The target was a DUF2829 domain-containing protein from Enterobacteriaceae.

Target sequence: MNVSLVDILDKLQPGRRVPARRSAWHLPYIVFLERRGNDLIALNPVTEDSVTLSPESLLATDWEYC

Starting binder: MTKEEFRETFLNKIKLPEKVADLLAEVVMLYIKGKNIDKIIEKLKEIRKILKEGNIEPPSSKVFRKRLGKKGYKKVIAKSIDYIYSVFNELQ

The two are predicted to dock like this:
Amino acid sequence: MNVSLVDILDKLQPGRRVPARRSAWHLPYIVFLERRGNDLIALNPVTEDSVTLSPESLLATDWEYC
Amino acid sequence: MTKEEFRETFLNKIKLPEKVADLLAEVVMLYIKGKNIDKIIEKLKEIRKILKEGNIEPPSSKVFRKRLGKKGYKKVIAKSIDYIYSVFNELQ
């Protein structure tokens, strides 16, 4: 089920990690999205390092919950 | 990249409406600085409204790559998840 990134962000709860991905990504890549205080954090699920979503991904409408 | 470089890219290369290019550059800078998710949400909602009212689809990865070329695309997505996963796939 595809949603816009902003729909996911609007429902983020503090302290919760939401696994999500874009349909356009090759294999089942996912990121963990979370709200830390007033910050949006995206995490690499393998390393747990912060990653930066591209401007294209910020606008995308092909996001899905995992 | 700076805010103005992002704005110029979105406006002149991606050909987004001027207000959308301004807003997206603001969103990118807020996001990179790790600040103010509520403002990011507000600006993304405004972008979505403007694009919907103008009957404009959000640009796909194909549009970004086509309009920026290979080198320009990598510059815009450097250190982004799309670039990291591309490298990760090559190692798989």

The structures and binding effects described here, however plausible, were computed rather than measured.

The first step, K79N, was classed as affinity-enhancing in the prediction. In a binder loop, Lys79 had only grazed the target's Thr52, and the shorter, neutral Asn79 did the same. Elsewhere, binder Pro59 settled against target Leu59, so the benefit may have been indirect. This variant became the template, the best design so far, on which further replacements were made.

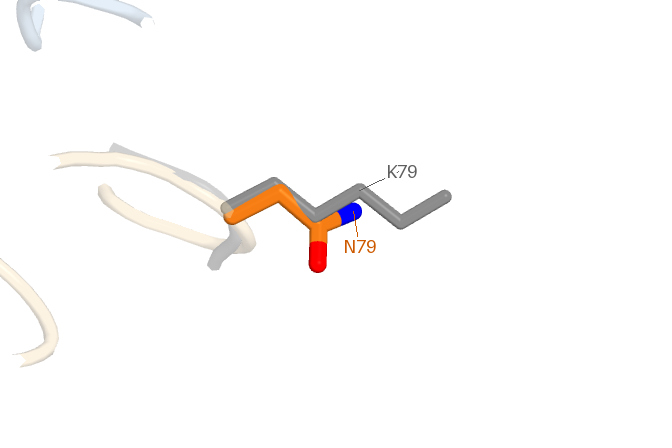
K79N in close-up, with the old side chain gray and the new one orange; target residues, blue when drawn, were too distant to appear here. Dashes in these pictures mark polar contacts in a single prediction; some don't hold up in repeat predictions, and the text doesn't count them.

F10Y+L44V pushed predicted binding sharply downward. The binder's Phe10, in helix 1, had rested on target Pro55, and its Leu44, in helix 3, on target Val6. The variant could not be placed reliably on the target. An added hydroxyl or a shortened side chain might have spoiled these nonpolar contacts, but neither replacement could be singled out.

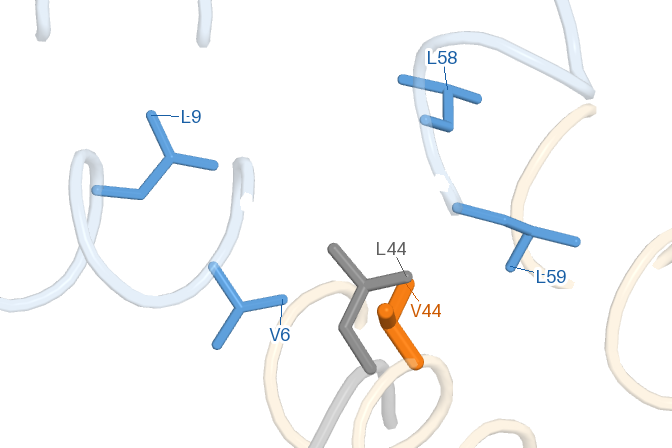
L44V, with target Val6, Leu9, Leu58 and Leu59.

Carrying F6Y+P58V, the binder was expected to attach more firmly. In its first helix, Tyr6 leaned on target Pro55, which Phe6 had hardly reached. In a loop, Val58 kept proline's contact with target Thr61 and added Leu59, which binder Pro59 released. Binder Gln92 also met target His26. Better coverage of nonpolar surface plausibly helped, and both replacements entered the template, sharing the credit.

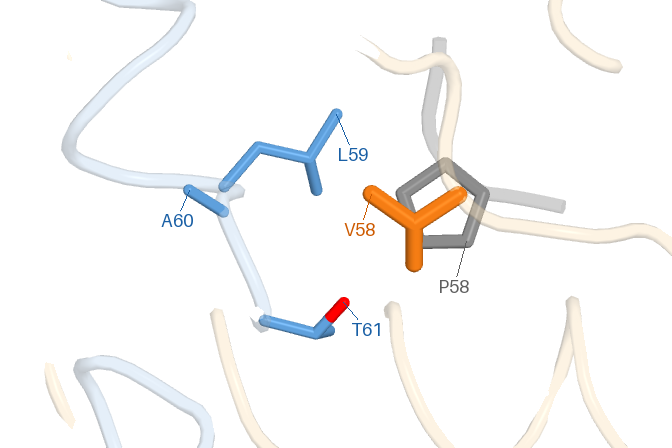
P58V, with target Leu59, Ala60 and Thr61.

Following I37Q+S61H, the target was predicted to be bound far worse than by the template. Binder Ile37, in helix 3, had nestled against target Arg35, Asn38 and Leu40, pairing backbones with Asn38; polar Gln37 merely brushed target Asp39. In binder helix 4, His61 kept serine's hydrogen bond to target Glu56 but lost the one to Arg22. The larger loss lay at position 37, though either replacement could have hurt.

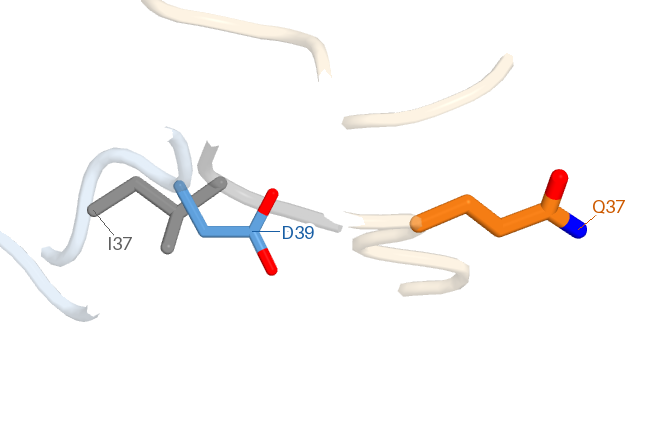
I37Q near target Asp39, with the old binder laid onto the new pose.

The next step, I84L, came out as affinity-neutral in the prediction. Neither side chain at this position in binder helix 6 touched the target steadily, which probably explained the indifference. The template stayed unchanged.

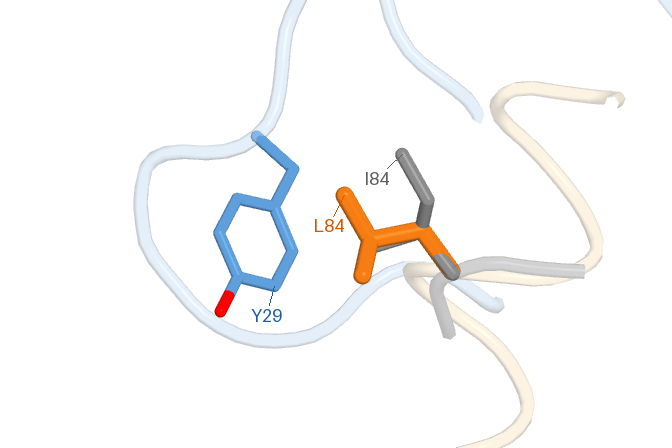
I84L, with target Tyr29.

Basically, K45I+Y85D moved modelled binding nowhere. In binder helix 3, Ile45 still touched target Val6 but gave up lysine's salt bridge to Asp10. In helix 6, Asp85 stayed against target Trp25 and Tyr29 and added hydrogen bonds to His26 and the backbone of His26 and Leu27. A gain may have offset a loss, or both may have mattered little. Neither replacement was kept.

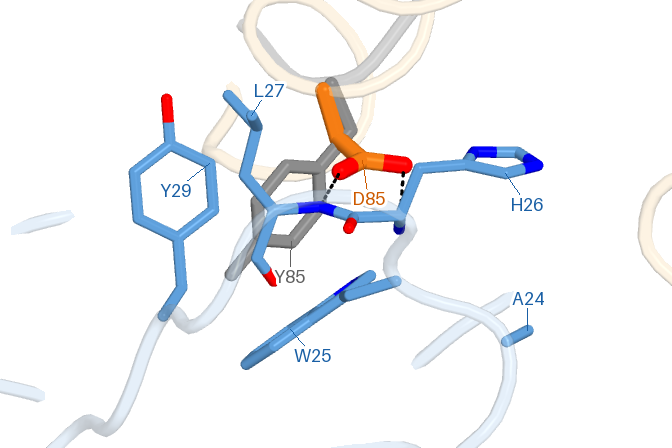
Y85D, with target Trp25, His26, Leu27 and Tyr29.

With I37L+F64L, the binder was expected to hold on much less firmly. Its Ile37 had fitted against target Arg35, Asn38 and Leu40, and its Phe64, in helix 4, had lain along target Glu56. No dependable arrangement emerged for the variant. Both positions remained hydrophobic, suggesting that shape mattered at one or both.

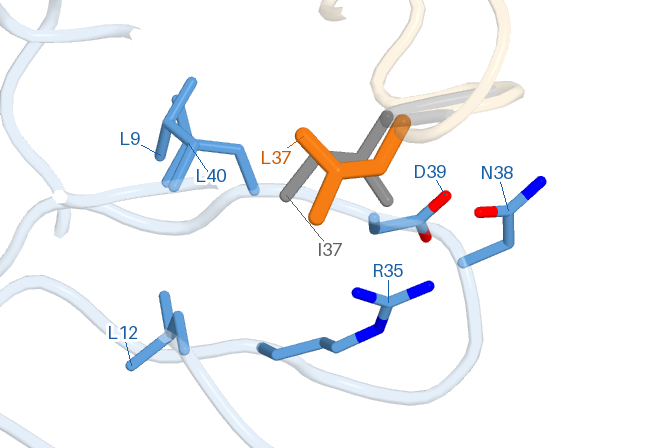
I37L, with target Leu9, Arg35, Asn38 and Leu40.

After Y31L+V76A, predicted binding was worse than the template's. In binder helix 2, Leu31 retained target Leu40 and Leu58 but lost tyrosine's contacts with Thr52 and Leu53, including a hydrogen bond to the Leu53 backbone. In helix 5, Ala76 scarcely reached target Pro55, where valine had sat, and binder Tyr6 left that proline too. Uncovering Pro55 was one plausible cost, although this step did not separate the two replacements.

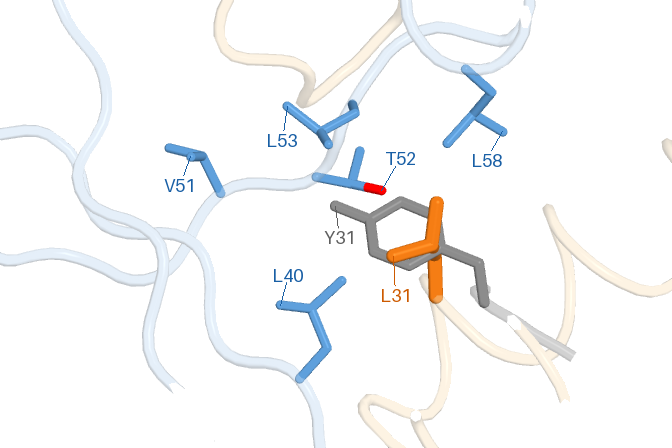
Y31L, with target Leu40, Thr52, Leu53 and Leu58.

For I81V, the computed verdict was affinity-neutral. Binder Ile81, in helix 6, had touched target Trp25 and Val31; valine touched Trp25, Val51 and Leu53 and preserved the backbone hydrogen bond with Thr52. A smaller branched side chain apparently sufficed, but the template kept isoleucine.

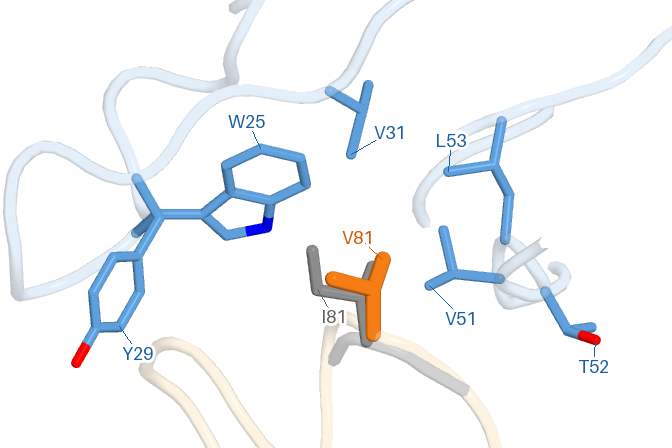
I81V, with target Trp25, Val31, Val51, Thr52 and Leu53.

D38F+I84L pushed predicted binding neither up nor down and was set aside. In binder helix 3, Phe38 traded aspartate's salt bridge with target Arg35 for packing against Arg35 and Asn38, while binder Leu84 again found no steady partner. The ring's contacts may have made up for the lost charge pair.

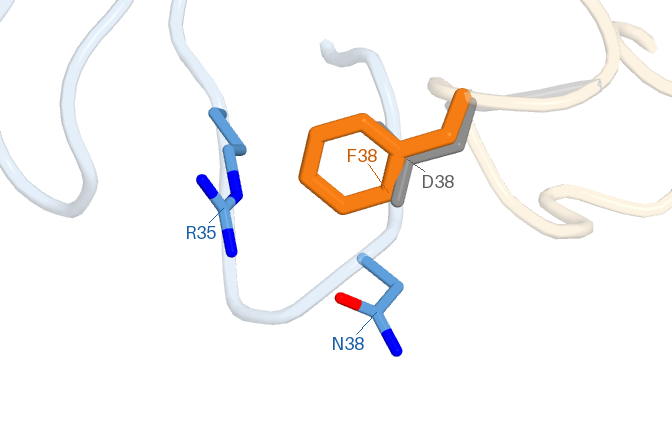
D38F, with target Arg35 and Asn38.

Carrying I41L+Q92L, the binder was predicted to attach far less firmly. Its Leu41, in helix 3, touched target Val6, Leu9 and Asp10, just as isoleucine had. At the binder's tail, Leu92 lost glutamine's hydrogen bond and packing with target His26 and only skimmed Leu27. That packing had vanished harmlessly in earlier steps, and the contacts did not readily explain so large a drop.

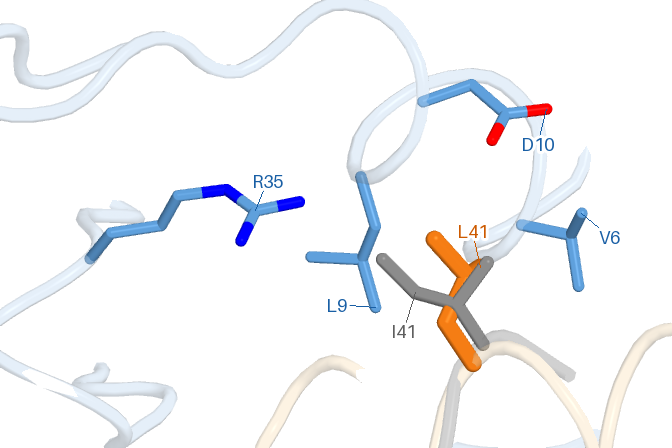
I41L, with target Val6, Leu9, Asp10 and Arg35.

Following D82H+Y85V, the modelled hold on the target was far weaker than the template's. Binder Asp82, in helix 6, had formed a salt bridge with target Arg22 and hydrogen bonds with Trp25, Ser54 and Ser57, despite the like charge of nearby Glu56. Binder Tyr85 had rested on target Trp25 and Tyr29. Neither new residue made steady contact, and binder Ile81 lost its backbone bond to target Thr52. Since position 85 had tolerated aspartate, losing the Asp82 network seemed the likelier cause, though valine may have contributed.

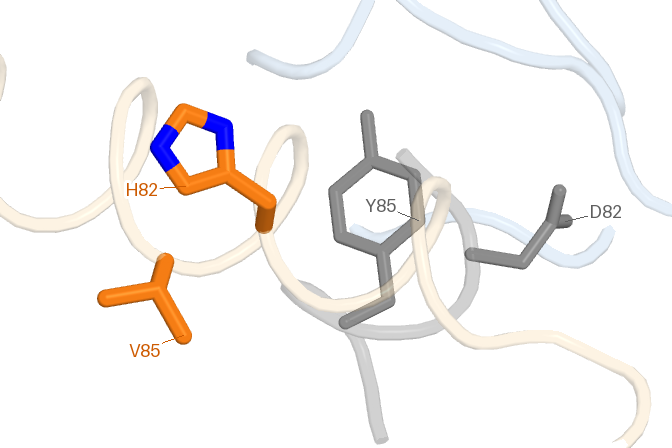
D82H+Y85V, with the old binder laid onto the new pose and no target residue near enough to draw.

The prediction classed Y31A+F88Y as affinity-enhancing. Binder Ala31 kept only target Leu58 among tyrosine's partners, but binder Val27 now reached Leu58 too, Gly34 paired backbones with target Leu40, and Ile47 met target Leu59. In binder helix 6, Tyr88 lay against target Tyr29 as phenylalanine had. Removing bulk at position 31 may have let its neighbours settle closer, although neither replacement was tested alone. Both joined the template.

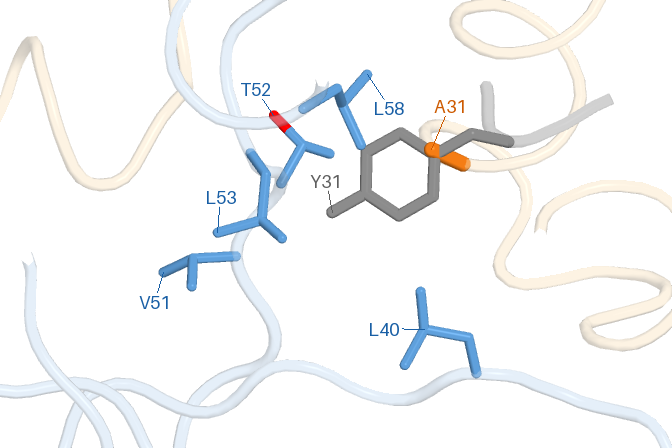
Y31A, with target Leu40, Thr52, Leu53 and Leu58.

F64N drove computed binding steeply downward. The binder's Phe64 had lain against target Glu56, and with asparagine there the complex could not be modelled with confidence. The large ring probably supported the interface, the binder's own fold, or both, which also fitted the earlier decline of the pair containing F64L.

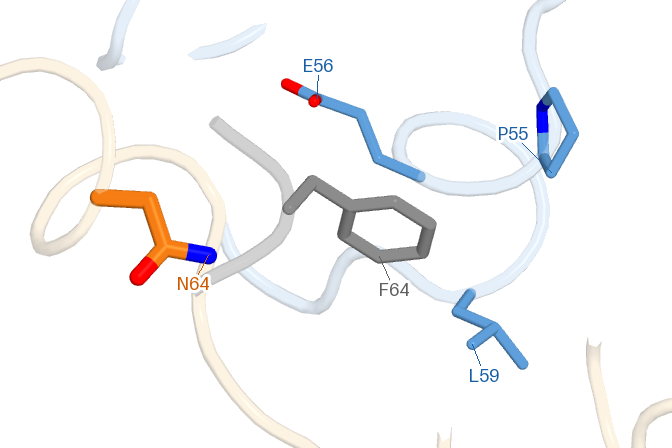
F64N, with the variant laid onto the earlier design's pose beside target Pro55, Glu56 and Leu59.

Bearing Y85F, the binder was expected to attach about as firmly as before. Its Phe85 stayed on target Trp25 and Tyr29 but lost contact with Ile30, including a hydrogen bond to that residue's backbone. The hydroxyl thus appeared dispensable, though the template retained tyrosine.

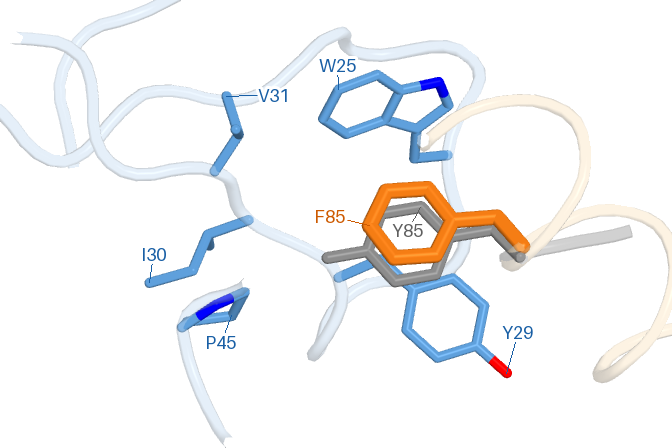
Y85F, with target Trp25, Tyr29 and Ile30.

After F10T, the target was predicted to be bound far worse than by the template. Binder Phe10 had covered target Pro55, whereas the small, polar Thr10 made no lasting contact. The binder's Ser61 also lost its hydrogen bond to target Glu56, and its Ile77 and Ser80 left target Ser54. Aromatic rings sit well against proline, and this one may have helped seat the surrounding helices.

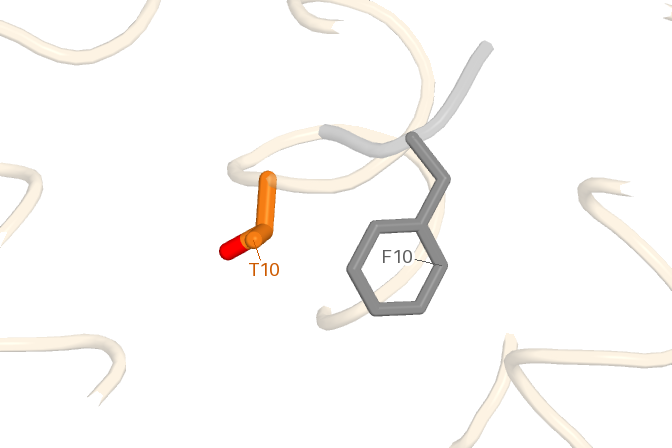
F10T, with the old binder laid onto the new pose and no target residue near enough to draw.

L44S+N89R was classed as affinity-reducing in the prediction. Binder Ser44 still touched target Val6, but offered less nonpolar surface than leucine. In binder helix 6, Arg89 lay against target His26, replacing asparagine's hydrogen bond to target Tyr29. Either change could have accounted for the decline.

The best design overall was therefore the template carrying F6Y+Y31A+P58V+K79N+F88Y. It was predicted to bind far better than the starting binder, and its interface was modelled with confidence.

Final binder: MTKEEYRETFLNKIKLPEKVADLLAEVVMLAIKGKNIDKIIEKLKEIRKILKEGNIEVPSSKVFRKRLGKKGYKKVIANSIDYIYSVYNELQ

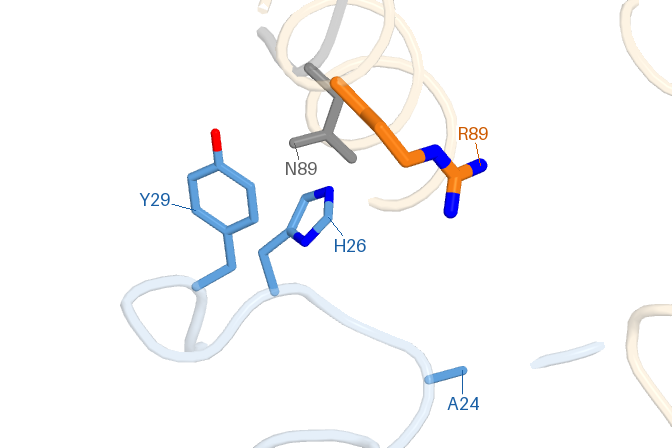
N89R, with target Ala24, His26 and Tyr29.



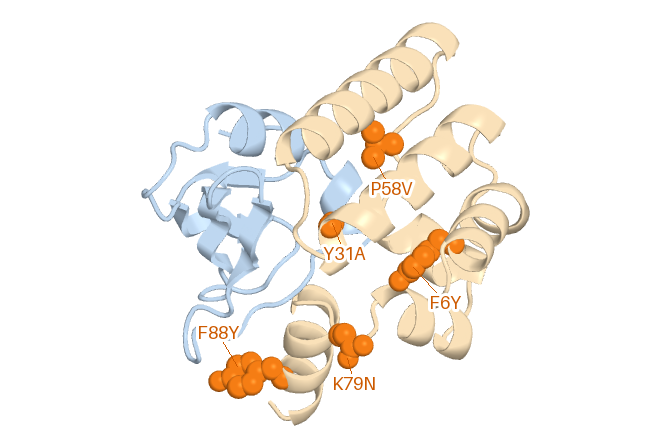
The whole final complex, with the target pale blue, the binder pale orange and the side chains that differ from the start as orange spheres.

Taken together, the predictions favored nonpolar cover over the target's Pro55, Leu58 and Leu59, supplied by aromatic rings at binder positions 6 and 10 and aliphatic side chains such as Val27, Val58 and Val76, with Phe64 alongside target Glu56. They favored keeping binder Ile37 by target Leu40, and binder Ile41 and Leu44 by target Val6. In binder helix 6, they preferred a branched hydrophobic residue at 81 and aspartate at 82, facing target Arg22, Ser54 and Ser57. Asparagine did well at binder position 79, as did alanine at 31 together with tyrosine at 88, while 38, 45, 84 and 85 allowed some variety.

The clearest things to avoid, for predicted binding, were small polar residues in place of binder Phe10 or Phe64. Paired replacements also cautioned, less directly, against losing Asp82, shrinking Leu44 or Val76, or assuming that leucine could stand in for isoleucine at 37 or 41.